# Changes to a minibinder against an actinomycete HIT domain protein

A helical valine near the N-terminus of the target, a HIT domain-containing protein from Actinomycetes, lay at the centre of the binding site, in a nonpolar patch bordered by charged side chains. All structures and binding outcomes described here were computed, and none was measured.

Target sequence: MTEQDERSVFTRIIAGEIPADVVYDGERLIAFKDIAPQAPVHLLVVPKTEQYRDVVELAAGDPGLLAELVATAKSLAAVYADGDFRLIFNTGANAGQTVFHVHAHVLGTPAGGLEEGSLAKK

Starting binder sequence: SSEEERQRWFEEQAREVNRLVAEKGGGSPQFMKVFDLFKRLLDSGKYDSGDENYILKLLKKMLNQ

Modelled complex:
């Protein structure tokens, strides 16, 4: 087992090792469509660094990057949805976090609104 | 133990993917690269990671395309 085998799946997507439907590729952030969407628009917005496992670590370690993530989510909601969105960070396994590389779920619709049951489950 | 149960489940999923690939006459080069990664992660013992589960879901999605 090597350190390359320990990289998160999101780092492997960033490196081009596994495919994703990428909708934004910035200097510090990437965004792509969730492979099992829970809403008509379901994007993941992910810092390219593996340094932070959850939003608590990101907020403490690089609050500027967190702010950039939120702004990116709004811009993506304007393009792919009607501009309104839910931004969800699952923190910890009991809250549904399965990949411990910080990421946000952006949930929205092209028109109308989100139904209450459209919460991210990852 | 629950760790052993999860390992067996992932091993069963790897066998299922092998059967599906054979049924479809092989996988694309990109699919086979991702499947190689999945098998390598499974052999390393990272079977309870969300990373392995994500990759498995991706492999099954790729086979349905």
């Amino acid at each position: 087992m090597t350190e390359q085998d320990e990289r998160s799946v999101f780092t492997r997507i960033i490196a081009g090792e596994i495919p994703a439907d990428v909708v934004y590729d910035g200097e510090r952030l990437i965004a792509f469509k969730d492979i099992a969407p829970q809403a008509p628009v379901h994007l993941l917005v992910v810092p390219k660094t593996e340094q932070y496992r959850d939003v608590v670590e990101l907020a403490a370690g690089d609050p500027g990057l967190l702010a950039e993530l939120v702004a990116t989510a709004k811009s993506l909601a304007a393009v792919y949805a009607d501009g309104d969105f839910r931004l969800i960070f699952n923190t910890g396994a009991n809250a549904g976090q399965t990949v411990f590389h910080v990421h946000a779920h952006v949930l929205g619709t092209p028109a109308g609104g989100l139904e209450e049951g459209s919460l991210a489950k990852k | 133990s629950s760790e052993e149960e999860r390992q067996r489940w992932f091993e069963e999923q790897a066998r299922e993917v092998n059967r599906l690939v054979a049924e479809k006459g092989g996988g694309s080069p990109q699919f086979m690269k991702v499947f190689d990664l999945f098998k390598r992660l499974l052999d390393s013992g990272k079977y309870d990671s969300g990373d392995e589960n994500y990759i498995l879901k991706l492999l099954k999605k790729m086979l349905n395309q």

The 65-residue binder met the target with two helices. From helix 3, Asp51, Tyr54 and Ile55 converged on target Val9, while Leu58 and Met62 rested against target Pro19. Helix 2 contributed Gln30, Leu37, Arg40, Leu41 and Ser44. Each mutant was made from, and compared with, the best design so far, called the parent. Residues belong to the binder unless labelled as the target's.

(1) Relative to the parent, valine in place of Asp51 made the predicted interaction weaker. On helix 3, the aspartate had touched target Ser8 and Val9 and hydrogen-bonded to the latter's backbone. A valine side chain cannot make that bond, a possible cause, although the mutant could not be placed reliably on the target.

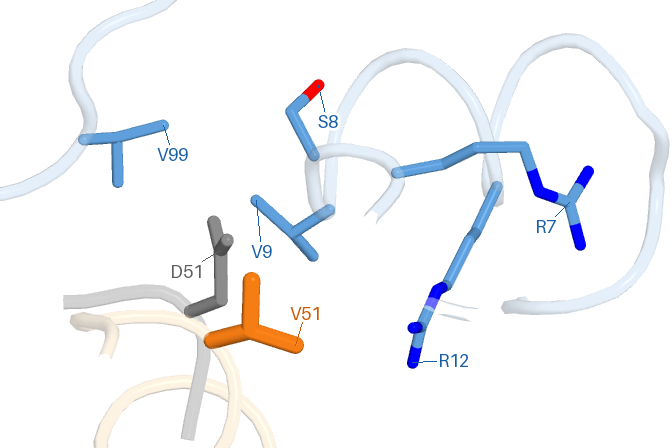
Valine (orange, new) in place of Asp51 (gray, old), with target Arg7, Ser8, Val9, Arg12 and Val99 in blue. Only one of the repeated predictions is pictured each time, with dashes for its possible hydrogen bonds; the text follows the consensus of the predictions, so the two can differ.

(2) With phenylalanine introduced in place of Leu37, the computed affinity fell. This helix 2 leucine had fitted against target Arg12 and Ile18. A rigid aromatic ring may have been too bulky there, but the mutant's binding arrangement was too uncertain to confirm this.

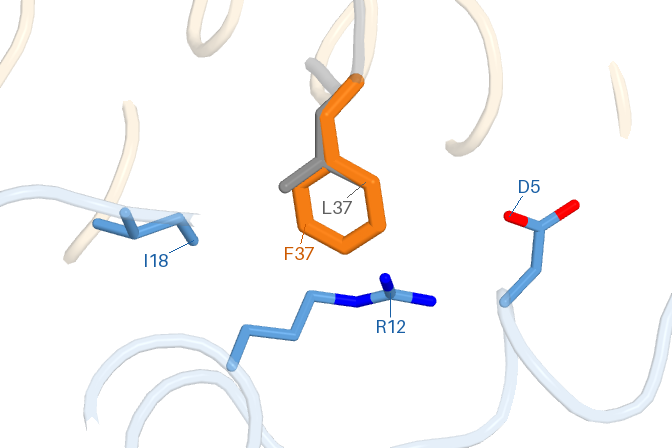
Phenylalanine in place of Leu37, with target Asp5, Arg12 and Ile18.

(3) Glutamate in place of Lys33 tended to worsen modelled binding. The lysine, on helix 2, had only grazed target Gly16 and Glu17. Repulsion between the two glutamates was a plausible cause, though no dependable complex emerged.

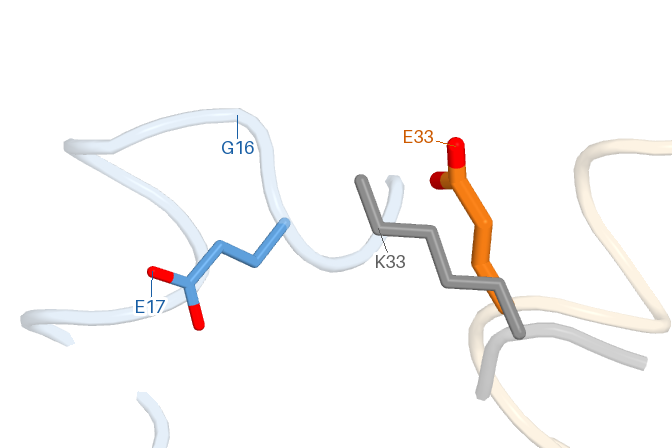
Glutamate in place of Lys33, with the mutant laid onto the parent's pose, beside target Gly16 and Glu17.

(4) Glutamate in place of Asp48 probably improved binding, according to the prediction. In the loop before helix 3, the aspartate had made no lasting contact, whereas glutamate formed a salt bridge with target Arg53. Its extra methylene group presumably brought the same charge within reach. Lys46 also settled against target Glu6, and this mutant became the parent.

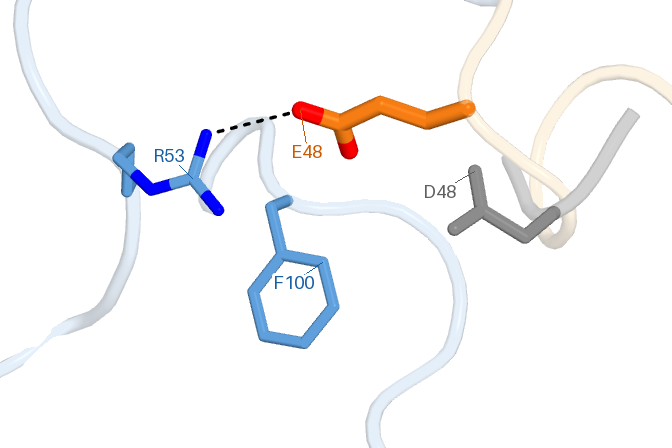
Glutamate in place of Asp48, with the old binder laid onto the new pose, beside target Arg53 and Phe100.

(5) Proline in place of Glu3, together with threonine in place of Lys57, made the predicted interaction stronger than the parent's. Position 3, on helix 1, had no steady contact in either form. On helix 3, threonine packed against target Ile35, which lysine had only brushed, while Asp51 lost contact with target Ser8. Threonine's methyl group may suit that nonpolar neighbour, but neither change was tested alone. Both were carried forward.

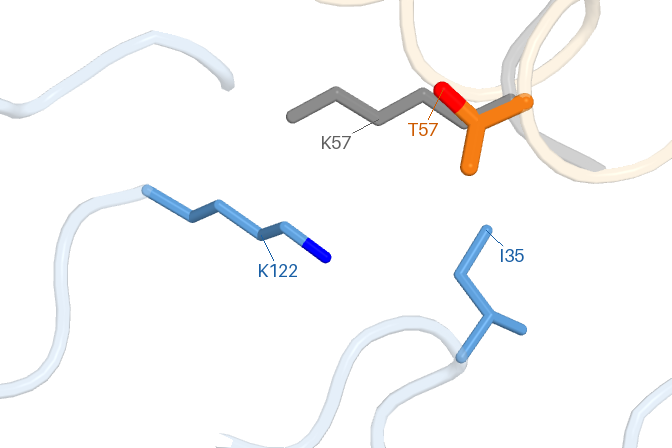
Threonine in place of Lys57, with target Ile35 and Lys122.

(6) With glutamate in place of Gln13 and aspartate in place of Glu48, the expected affinity fell. Position 13, on helix 1, stayed out of the interface. The shorter acid at 48 lost the bridge to target Arg53, a likely but unisolated cause, and Ile55 left target Val9. New hydrogen bonds from Gly50 and Asp51 to the backbones of target Thr98 and Val9, respectively, did not compensate.

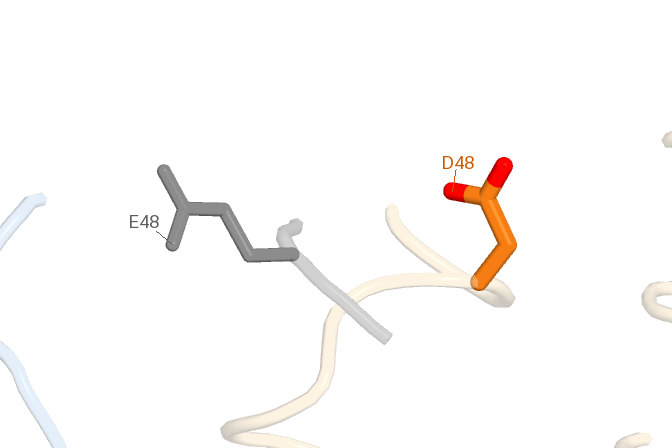
Aspartate in place of Glu48, with the old binder laid onto the new pose.

(7) Lysine in place of Glu48, paired with glutamate in place of Leu58, tended to worsen predicted binding greatly. The first change reversed the charge that had paired with target Arg53. The second put an acid where leucine had covered the nonpolar target residues Pro19 and Ile35. Either could have been costly, and the mutant's position on the target was unresolved.

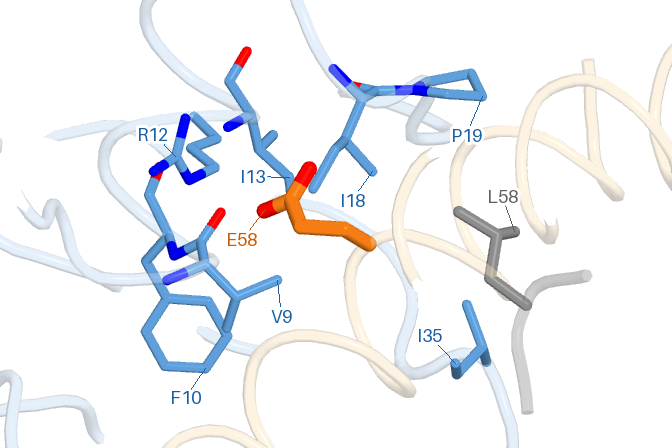
Glutamate in place of Leu58, with the mutant laid onto the parent's pose, beside target Val9, Phe10, Arg12, Ile13, Ile18, Pro19 and Ile35.

(8) Threonine in place of Glu48 and methionine in place of Ile55 probably impaired binding, by a large computed margin. Threonine traded the salt bridge for a hydrogen bond to the backbone of target Thr98. Methionine kept isoleucine's contact with target Ile18 but lost target Val9. Gly50 and Asp51 again gained hydrogen bonds to the target backbone, which apparently could not replace the lost charge pairing and packing.

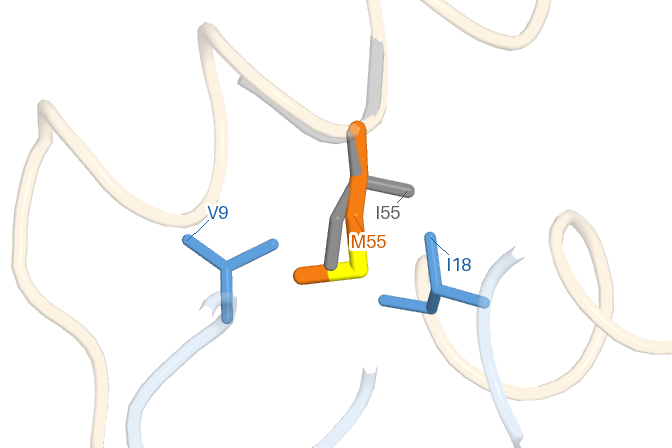
Methionine in place of Ile55, with target Val9 and Ile18.

(9) Relative to the parent, arginine in place of Lys46 and glycine in place of Thr57 made the modelled interaction far weaker. In the loop, arginine lay against target Met1, whereas lysine had lightly touched target Glu6. Glycine retained little of threonine's contact with target Ile35. Lacking a side chain, it may also have loosened helix 3, but the two changes were not separated.

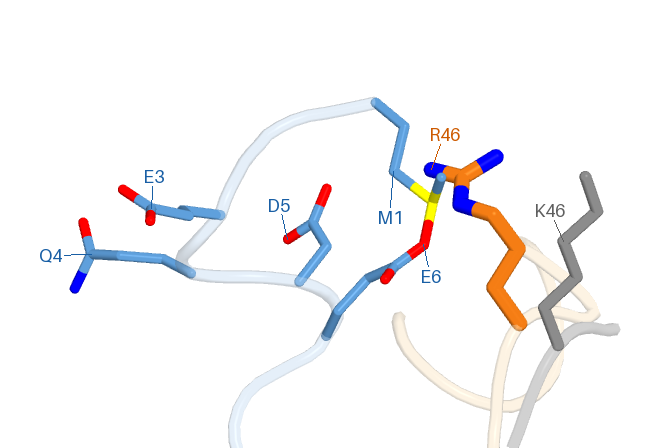
Arginine in place of Lys46, with target Met1, Glu3, Gln4, Asp5 and Glu6.

(10) With glutamate introduced in place of Arg40, the predicted affinity fell. In the parent, this helix 2 arginine sat near the similarly charged target Arg12, so reversal might have relieved repulsion. The glutamate found no steady partner, however, while Asp51 regained contact with target Ser8. These contacts did not explain the decline.

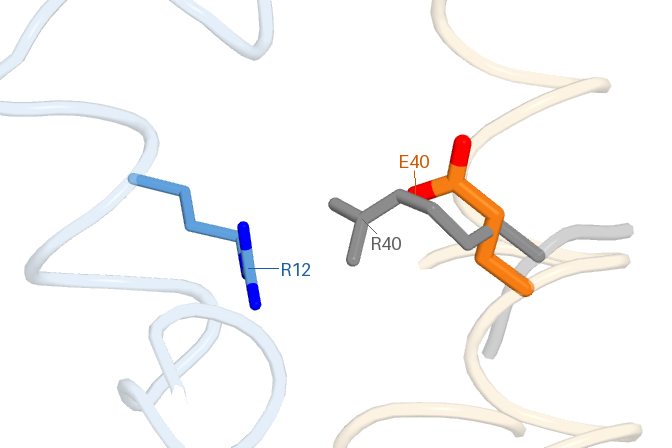
Glutamate in place of Arg40, with target Arg12.

(11) Alanine in place of Glu23 tended to improve computed binding greatly. Neither residue engaged the target from this helix 1 position, and the only contact gained, between Asp51 and target Ser8, had also appeared in poorer mutants. Alanine might have stabilised the helix or helped by removing a negative charge, but the interface offered no explanation. This mutant became the parent.

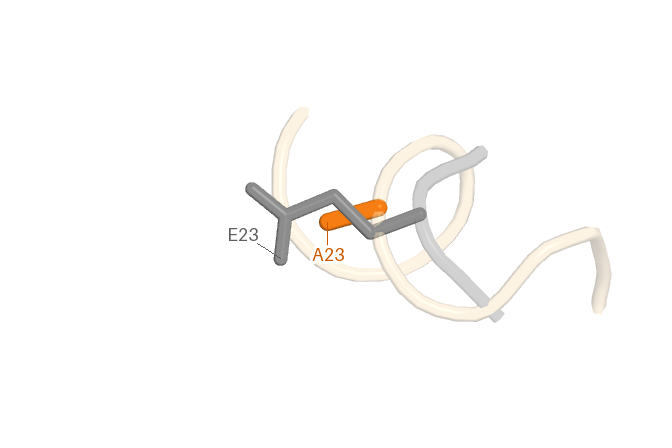
Alanine in place of Glu23.

(12) Glutamine in place of Leu41 and proline in place of Glu48 probably impaired binding, and the predicted loss was large. On helix 2, leucine had packed against target Asp5 and Arg12, which the polar glutamine only skimmed. Proline removed the bridge to target Arg53, and Asp51 drew away from target Ser8. Either change could have been responsible.

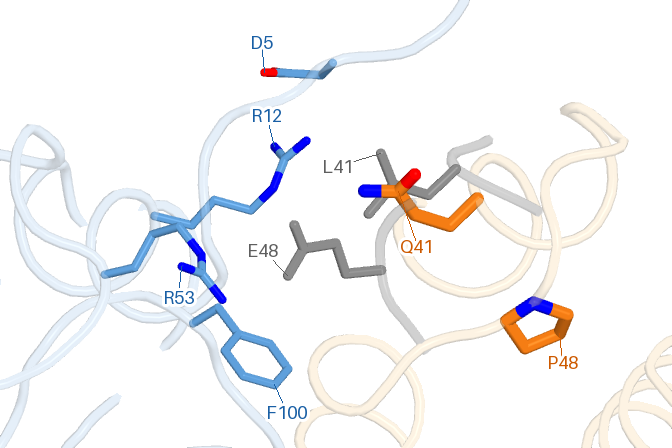
Glutamine in place of Leu41 and proline in place of Glu48, with target Asp5, Arg12, Arg53 and Phe100.

(13) Relative to the parent, now carrying Ala23, glutamate in place of Arg40 made the modelled interaction neither appreciably stronger nor weaker. Here arginine had bridged to target Asp5 while lying near target Arg12, and glutamate engaged neither. Losing both an attraction and a repulsion may have balanced out, though this left the decline in mutant 10 unexplained. Arg40 was kept.

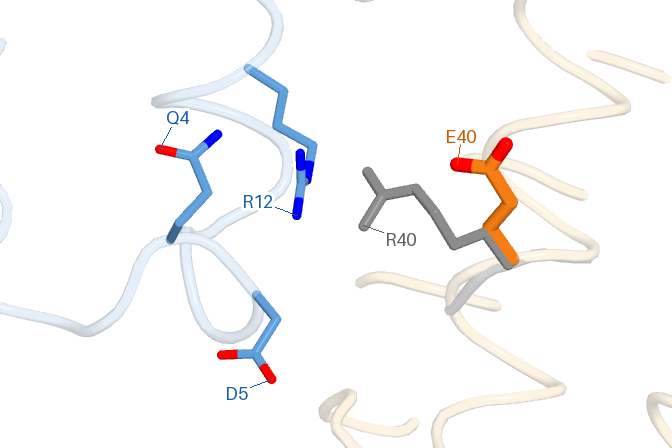
Glutamate in place of Arg40, with target Gln4, Asp5 and Arg12.

(14) With isoleucine in place of Leu41, the computed affinity fell sharply. Isoleucine held on to target Arg12 but lost target Asp5. Because the two side chains are equally sized and both nonpolar, shape seemed to matter: branching nearer the backbone may have fitted this surface, or the helix, less well.

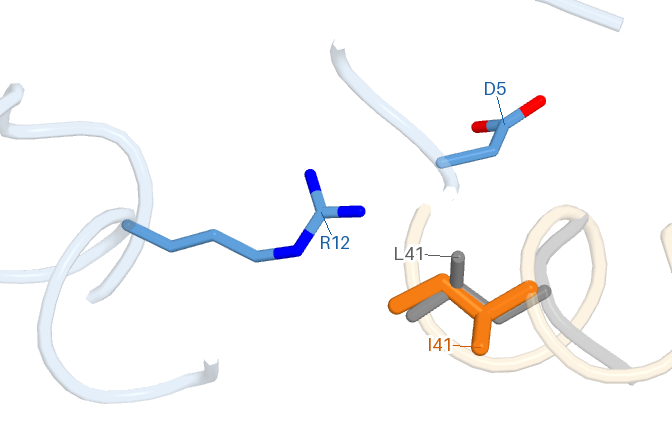
Isoleucine in place of Leu41, with target Asp5 and Arg12.

(15) Serine in place of Glu48, combined with glutamate in place of Asn53, tended to worsen predicted binding severely. Serine made no persistent contact, while position 53 on helix 3, previously unengaged, just reached target Lys122. Gly50 gained its backbone hydrogen bond with target Thr98. The missing bridge to target Arg53 seemed the likelier cause, though it was not isolated.

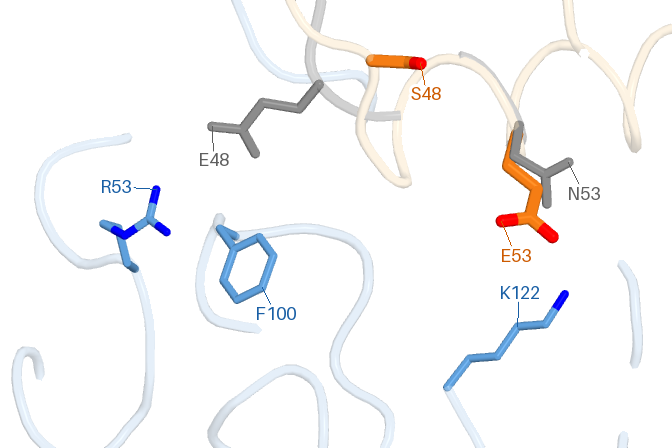
Serine in place of Glu48 and glutamate in place of Asn53, with target Arg53, Phe100 and Lys122.

(16) Histidine in place of Glu48 probably impaired binding, with a large drop in the prediction. Histidine made only glancing contact with target Glu6 and offered no negative charge to target Arg53. As a single change, it supported the inference that the salt bridge mattered.

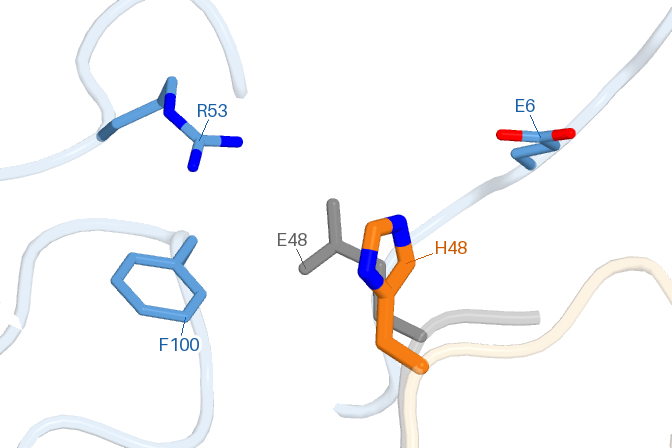
Histidine in place of Glu48, with target Glu6, Arg53 and Phe100.

The best design overall was mutant 11, which carried proline in place of Glu3, alanine in place of Glu23, glutamate in place of Asp48 and threonine in place of Lys57. It was predicted to bind far better than the starting design, and its interface was modelled with confidence.

Final binder sequence: SSPEERQRWFEEQAREVNRLVAAKGGGSPQFMKVFDLFKRLLDSGKYESGDENYILTLLKKMLNQ

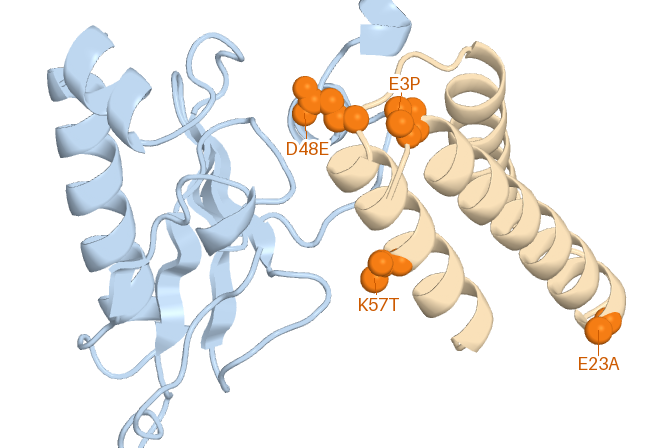
The whole final complex, with the target in pale blue, the binder in pale orange and the side chains that differ from the start as orange spheres.

Against this target, the predictions favored a largely nonpolar face on helix 3. Tyr54, Ile55, Thr57 and Leu58 together covered target Val9, Phe10, Ile13, Ile18, Pro19 and Ile35, although Tyr54 was never varied and the others changed only alongside a second position. On helix 2, leucine was preferred at 37 and 41, against target Arg12 and its neighbours, while the untested Gln30 and Val34 rested on target Pro19. Two acids were favored: Asp51 beside target Ser8 and Val9, and Glu48, long enough to reach target Arg53. Outside the interface, alanine was strongly preferred to glutamate at 23, for unclear reasons.

The predictions argued against phenylalanine at 37, isoleucine at 41, valine at 51 and glutamate at 33, and showed no benefit from reversing the charge at 40. Paired changes also cast doubt on methionine at 55, glycine at 57 and an acid at 58. Most consistently, every mutant that gave up Glu48 was predicted to bind more weakly, even when it gained hydrogen bonds elsewhere.